Reshaping a minibinder against an EthD domain protein

The target is an EthD domain-containing protein from Solirubrobacterales: MGTRKLYLVFSKPPDRVSDDEYQRWYDVHARENIQSPGFVSARRFAITPSRGDDAPLSHLALYEYEDEQQVWRDDLDRRIGLGMIQLPEWFREITFQSWDCSALSDRIDP

The starting design is a 75-residue minibinder: NLKGVSLSEGLSILRKAFFRFIKEYPGKKAIELGQGISKIAYEALERKDFDKFEEYLEALDTPERAEEALKEYES

Predicted structure:
């Protein structure tokens, strides 16, 4: 199995945006993002605090990719410049925090 | 001076300018203007017309400049 990398995007929609509207846009958005070469998959998660109360961002989009990060970043930047990525009018109000992760081990199974 | 900037570096510059623009100017109109300018800026970058690329990046300064640049391009 090749080296798997993750692009983790945490987010919180503005309070005025319903969960349904945010989900509908984000489902399209994630699908658009993974069209760039190198992506393996995307999955979205709701975040629940683990025994704590500090989960300031409630959504996670988890992207798996292979190859160099610059490959999909250049393609995604190109598609943004061409107006091919749907951006809602409230896009600037979303709080985003993202991380790039490289695997430190093979997958560990039970 | 953006002469000779790589495609990858130019795309990064353009993305940053676009998102700064829509962060500064609210509303659907700003997104539409920014996307319009971003498209023609990308086209200039792809053909290595760095003077036009810089001109279009500068048009992402205000909605008024973006709108004027788009009108001129379409003429």
């Amino acid at each position: 199995m090749g080296t798997r990398k993750l692009y983790l995007v945490f987010s919180k929609p503005p309070d005025r945006v319903s969960d349904d509207e945010y989900q509908r846009w984000y489902d399209v958005h994630a699908r658009e993002n993974i069209q760039s070469p190198g992506f393996v998959s995307a999955r979205r998660f709701a975040i629940t605090p683990s025994r704590g109360d500090d989960a300031p961002l409630s959504h996670l989009a988890l992207y798996e990719y292979e190859d160099e990060q610059q490959v999909w970043r250049d393609d995604l930047d190109r598609r943004i410049g061409l107006g091919m990525i749907q951006l809602p009018e409230w896009f600037r109000e979303i709080t985003f925090q993202s991380w790039d992760c490289s695997a430190l081990s093979d997958r560990i199974d039970p | 001076n953006l002469k000779g900037v790589s495609l990858s570096e130019g795309l990064s510059i353009l993305r940053k300018a676009f998102f700064r623009f829509i962060k500064e100017y609210p509303g659907k109109k700003a997104i539409e203007l920014g996307q319009g300018i971003s498209k023609i800026a990308y086209e200039a970058l792809e053909r290595k017309d760095f003077d036009k690329f810089e001109e279009y990046l500068e048009a992402l300064d205000t909605p008024e400049r973006a709108e004027e640049a788009l009108k001129e391009y379409e003429s």

The site combined helical target residues (Q70, D74, D77, R78, I80, G81, L82, F91 and R92) with loop residues (G83, I85, L87, P88, E89 and I94). The binder faced it with two helices and their connecting loop. Below, residues numbered 70 and up are the target's, and lower numbers are the binder's.

Every structure and binding effect here was computed, not measured. Each mutant was built on, and compared with, the incumbent, the best design up to that point.

The predicted effect of Q35I on binding was negative. Q35, on the binder's second helix, had only grazed the target's G81, I85 and L87. Isoleucine might seem to suit those neighbours, but the mutant could not be placed reliably on the target, so the reason is unclear.

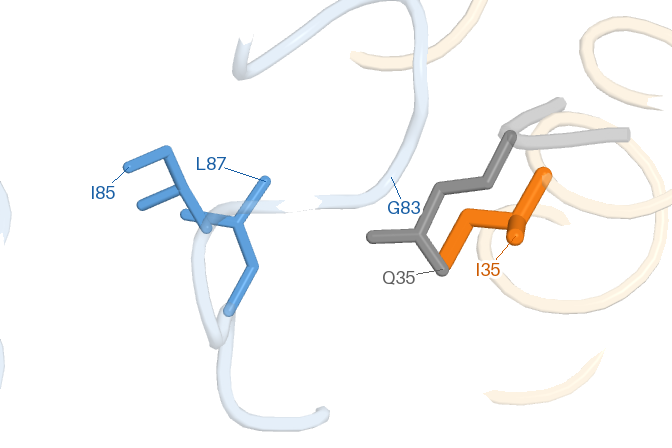
Q35I beside the target's G83, I85 and L87, with the old side chain gray, the new one orange and target residues blue. In every panel, a dashed line is a polar contact in that particular model; the description keeps to bonds found in a majority of the models.

For P26A+Y42A, the modelled interface was likely worse than the incumbent's. The binder's loop residue P26 had rested on R92, and Y42, on the second helix, on R78 and L82. Alanine offers less surface at both spots, but with no dependable pose, neither mutation could be singled out.

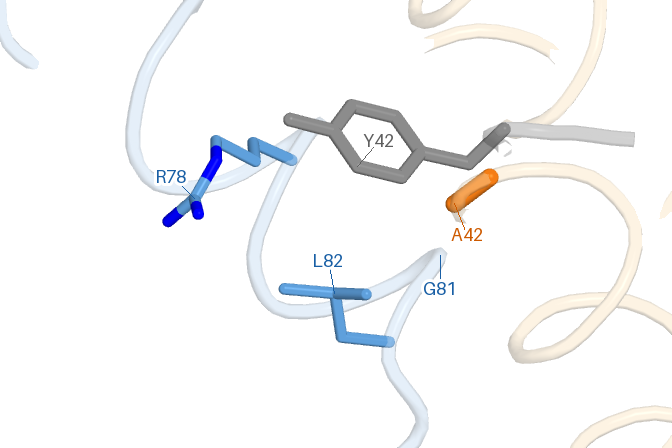
Y42A with the target's R78, G81 and L82.

S8G+F19W was predicted to bind more weakly. On the first helix, S8 had hydrogen-bonded to the target's Q70 and D74, while F19 lay against I80 and F91. Glycine has no hydroxyl and tryptophan needs more room, either of which might explain the uncertain placement.

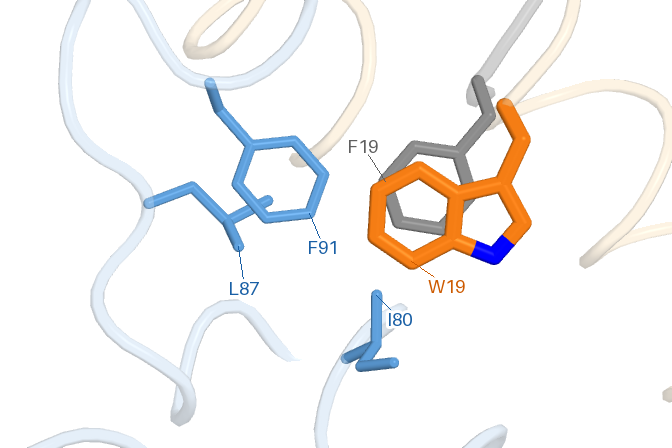
F19W with the target's I80, L87 and F91.

With L11M+K28E, computed binding deteriorated. L11, on the first helix, had nestled against the target's D74, D77 and R78, and K28, on the second, had brushed E89. The pair swapped a branched side chain for a flexible one and reversed a charge, leaving no trustworthy pose to separate the effects.

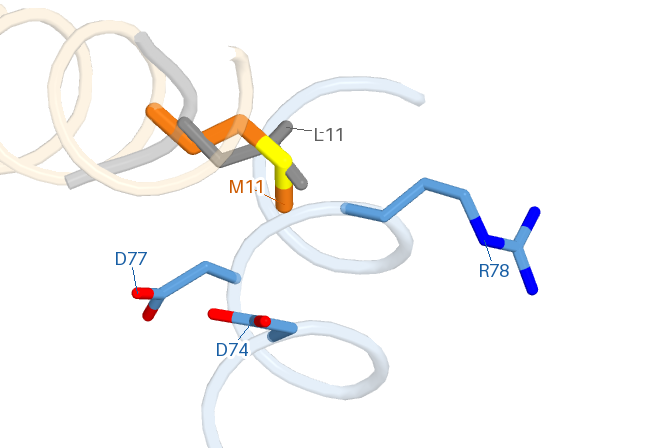
L11M with the target's D74, D77 and R78.

For R15N, the predicted call was worse. The first helix's R15 had lain against the target's D77 and formed a salt bridge with it. Short, neutral asparagine cannot make that charge pair, a possible cost in this design, though the mutant's position was too uncertain to check.

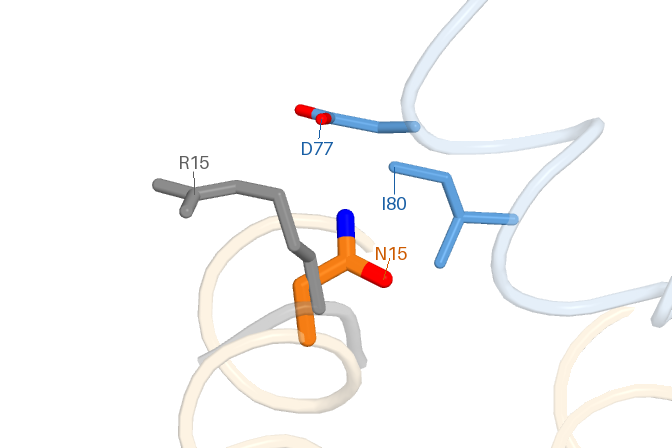
R15N with the target's D77 and I80.

P26I+Y42D had a negative effect on predicted binding, and no convincing pose emerged. Isoleucine replaced the proline that met the target's R92. Aspartate could in principle pair with R78, but it lacks the broad ring that Y42 had laid across R78 and L82.

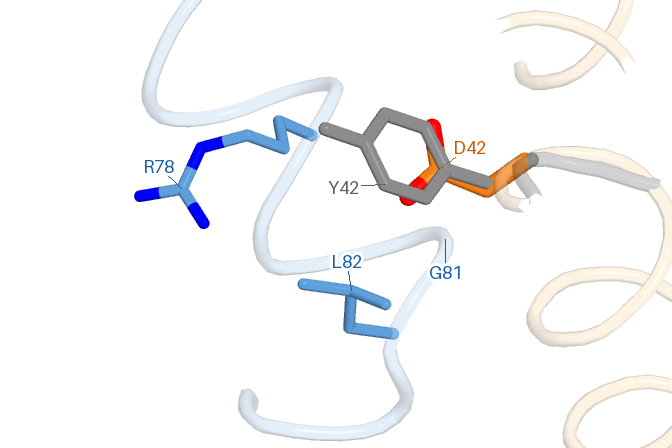
Y42D laid onto the earlier design's pose, with the target's R78, G81 and L82.

The modelled interface of R15S+S38F was far better than the incumbent's. On the second helix, S38 had touched only the target's G81, whereas F38 covered R78, G81 and L82. Glycine leaves an open patch on a helix, and a flat ring plausibly fills it well. S15 still touched D77, without the salt bridge.

Elsewhere, F18 gained contact with G81, F19 with D77 and K28 with E89, while S8 lost Q70, L11 lost D77 and F18 lost L87. The ring looked like the main gain, but this pair alone could not prove it. Both mutations were carried forward in the new incumbent.

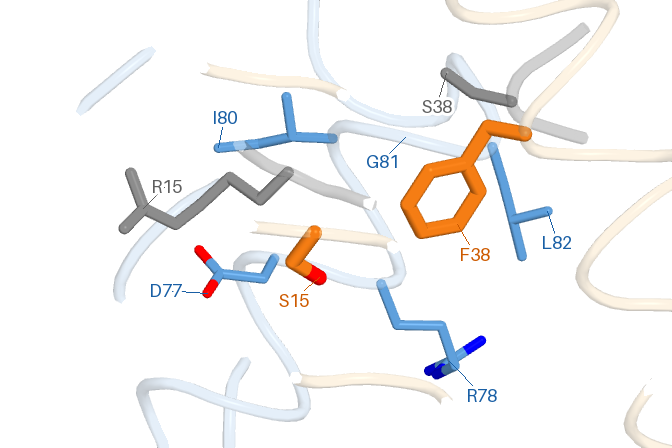
S38F and R15S with the target's D77, R78, I80, G81 and L82.

S15N+Q35Y was expected to bind far more weakly. In the incumbent, S15 sat against D77, and Q35 hydrogen-bonded to the target's backbone at I80. Tyrosine would struggle to reproduce that bond, but the pose was unreliable and asparagine may also have contributed.

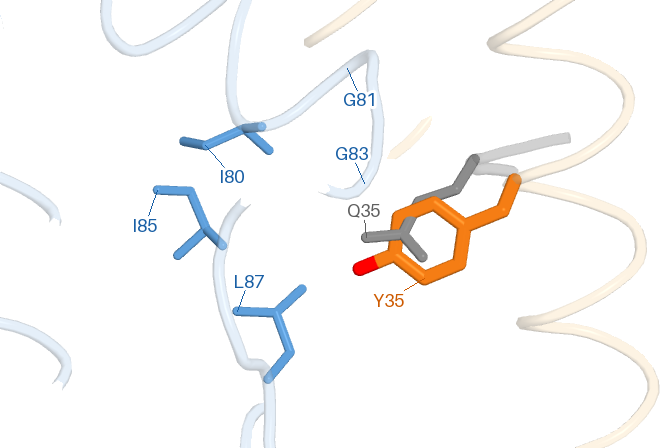
Q35Y with the target's I80, G81, G83, I85 and L87.

Predicted binding fell sharply with F38G+K39Q. Where F38 had spanned three target residues, G38 just skimmed G81. Next door, Q39 kept the contact K39 had with L82. F19 gained F91 but lost D77, F18 lost G81, and Q35's bond to I80 disappeared. The missing ring seemed the likelier cause, especially as glycine also tends to destabilize helices.

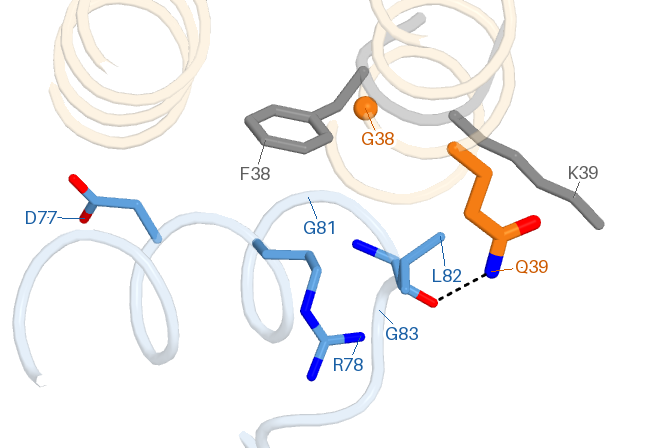
F38G and K39Q with the target's D77, R78, G81, L82 and G83.

The computed call on F18L+I31G was worse. F18, on the first helix, had pressed against I80 and G81, but leucine scarcely reached G81. On the second helix, glycine gave up I31's light touch on L87, P88 and F91. L11 regained D77, while F19 lost D77, I22 lost F91 and K28 lost E89. Both mutations removed hydrophobic surface, so either could have been responsible.

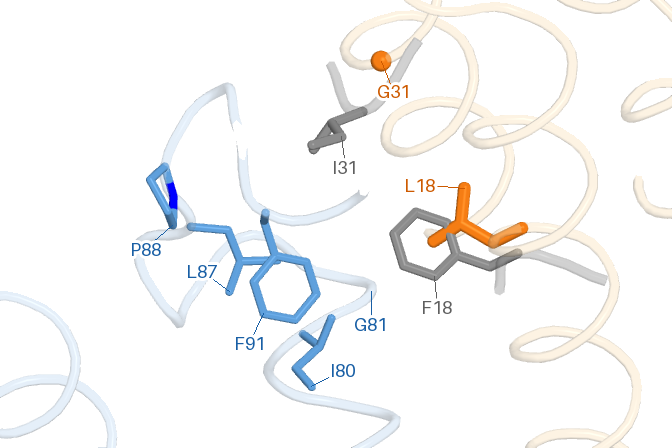
F18L and I31G with the target's I80, G81, L87, P88 and F91.

The effect of L11I on predicted binding was negative. Leucine had reached the target's D74 and R78, but isoleucine held only R78, and the binder's I22 slipped off F91. The two side chains are the same size, so shape probably mattered here.

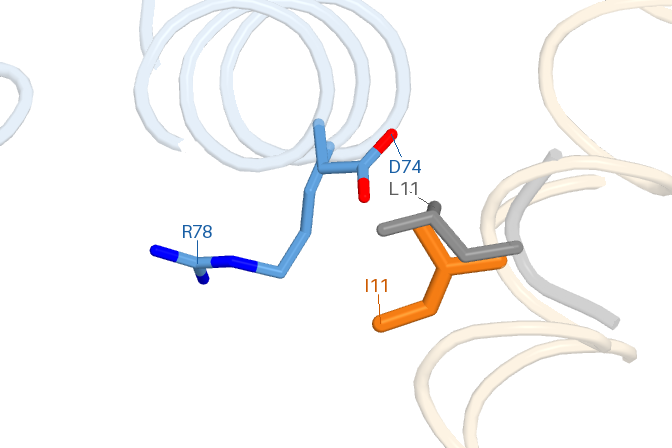
L11I with the target's D74 and R78.

F38A gave a modelled interface far worse than the incumbent's, with no reliable pose. A methyl group cannot cover R78, G81 and L82 as the ring had. Because this mutation came alone and alanine suits helices, it was the clearest evidence that the incumbent depended on F38's side chain.

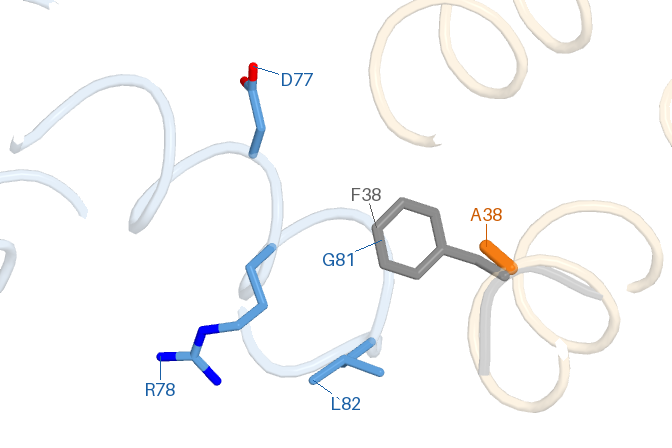
F38A laid onto the earlier design's pose, with the target's D77, R78, G81 and L82.

I22V+F38L was predicted to bind far more weakly, and its placement was uncertain. Valine shortened the first-helix side chain that met the target's F91, and leucine replaced the ring over R78, G81 and L82. Hydrophobicity alone may not suffice at 38, although valine could share the blame.

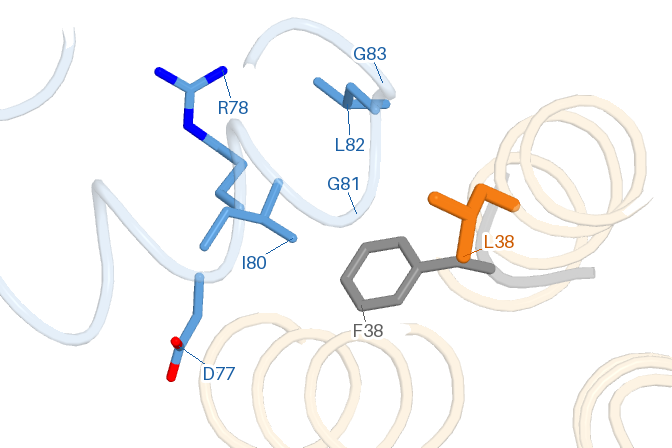
F38L with the target's D77, R78, I80, G81, L82 and G83.

With S8A+Y25H, computed binding held about steady. Alanine gave up S8's hydrogen bond to D74, and H25, at the end of the first helix, brushed R92 just as tyrosine had. Y42 also lost L82. The S8 bond was apparently dispensable, perhaps because water can replace it at the interface's edge. Neither mutation was kept.

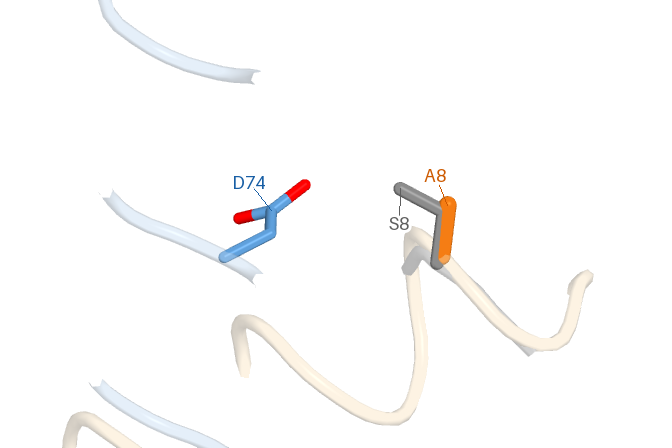
S8A with the target's D74.

For L11M on its own, the predicted call was worse. Like isoleucine, methionine kept the target's R78 but lost D74, and I22 again came away from F91. Two hydrophobic substitutes with the same losses suggested that leucine's particular shape helped seat the first helix.

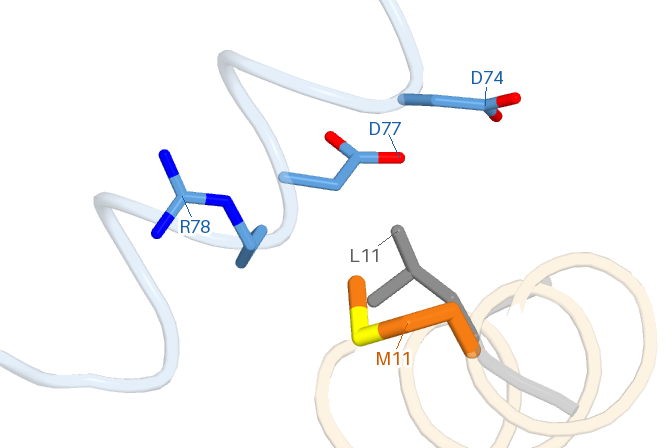
L11M with the target's D74, D77 and R78.

I31K+Y42N had a strongly negative effect on predicted binding. Lysine put a charge where I31 had lightly met the nonpolar L87, P88 and F91, and asparagine removed the ring lying on R78 and L82. Both are plausible costs, but no credible pose was found to tell them apart.

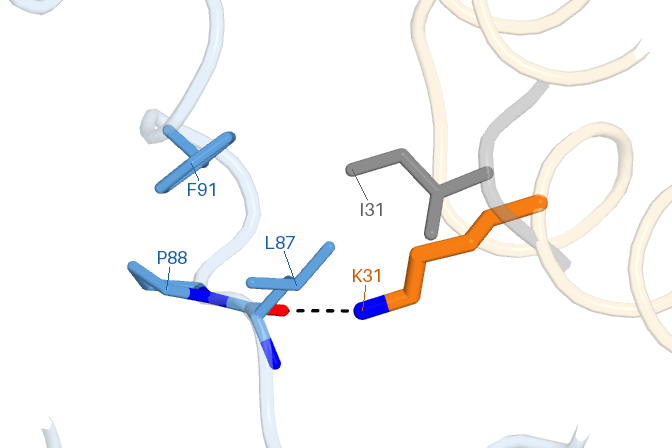
I31K with the target's L87, P88 and F91.

The modelled interface of K23R+F38P was far worse than the incumbent's, and the binder had no settled position. Arginine preserved the charge of K23, a first-helix residue that only grazed the target's R92. Proline was the stronger suspect, since it removed the ring from R78, G81 and L82 and tends to kink helices.

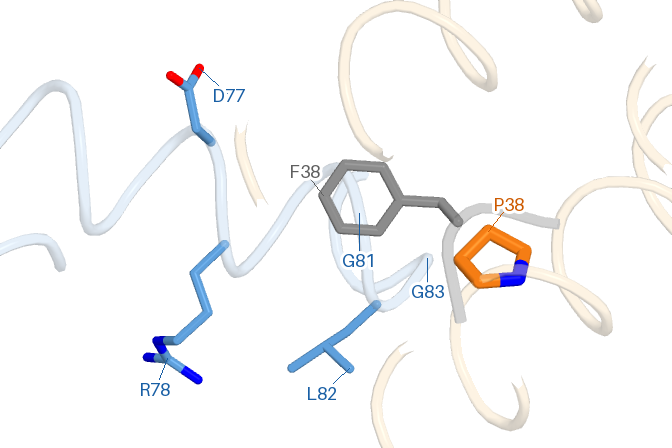
F38P with the target's D77, R78, G81, L82 and G83.

P26Y was predicted to bind more strongly and became the incumbent. Tyrosine lay against the target's R92, as proline had. F19 gained F91 and lost D77, while K28 lost E89 and Y42 lost L82. An aromatic ring can stack on arginine, and removing proline frees the loop, but the contacts did not clearly explain the gain.

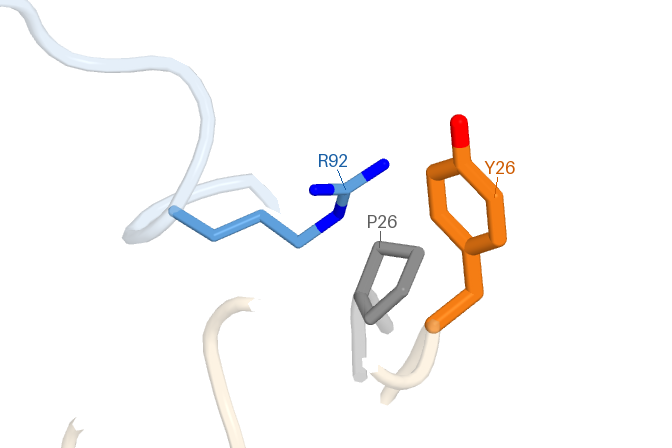
P26Y with the target's R92.

With Y26G+K28E, computed binding improved over the incumbent, and both mutations were kept. Glycine hardly touched the R92 that tyrosine had rested on, and E28, like K28, only skimmed E89. The new feature was a backbone-to-backbone hydrogen bond between the binder's G27 and the target's E89. A more flexible loop may have allowed it, though the two mutations were not separated. A ring at 26 was evidently not required.

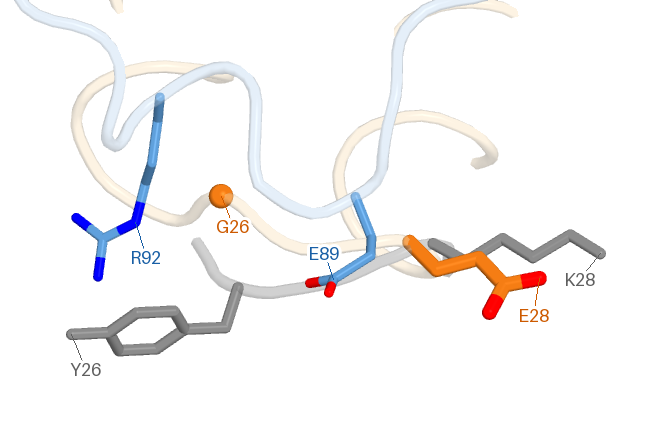
Y26G and K28E with the target's E89 and R92.

That mutant was the overall best, carrying R15S+P26G+K28E+S38F relative to the start. It was predicted to bind far better than the starting design, with a confidently modelled interface.

Its sequence is: NLKGVSLSEGLSILSKAFFRFIKEYGGEKAIELGQGIFKIAYEALERKDFDKFEEYLEALDTPERAEEALKEYES

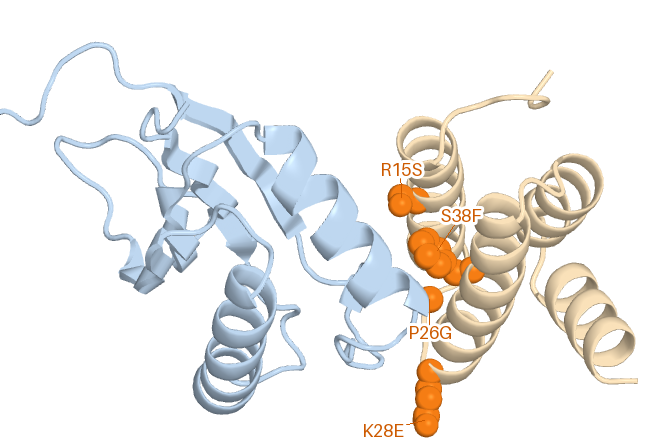
The final complex, with the target pale blue, the binder pale orange and side chains that differ from the start as orange spheres.

Against this target, the predictions favor above all a phenylalanine at binder position 38, lying over the target's G81 between R78 and L82. Every mutant that replaced it fared far worse. They also favor leucine at 11, against D74 and R78, over isoleucine or methionine.

Around that centre, the favored design kept aromatic F18 and F19 on the target's I80, G81 and F91, hydrophobic I31 on L87, K39 on L82 and Y42 on R78. These were only changed in pairs, so their individual worth is less certain. Its polar contacts largely involved the target's backbone: Q35 bonded to I80, K23 to R92 and G27 to E89, with glycine at 26 possibly giving the loop the freedom it needed.

The S8 hydrogen bond appeared optional, and serine served at 15 alongside F38, without a salt bridge to D77. The predictions argue against smaller or nonaromatic residues at 38 and against replacing Q35 with isoleucine. More tentatively, they discourage asparagine at 15, tyrosine at 35, a charge at 31, and trimming the hydrophobic side chains at 18, 31 and 42.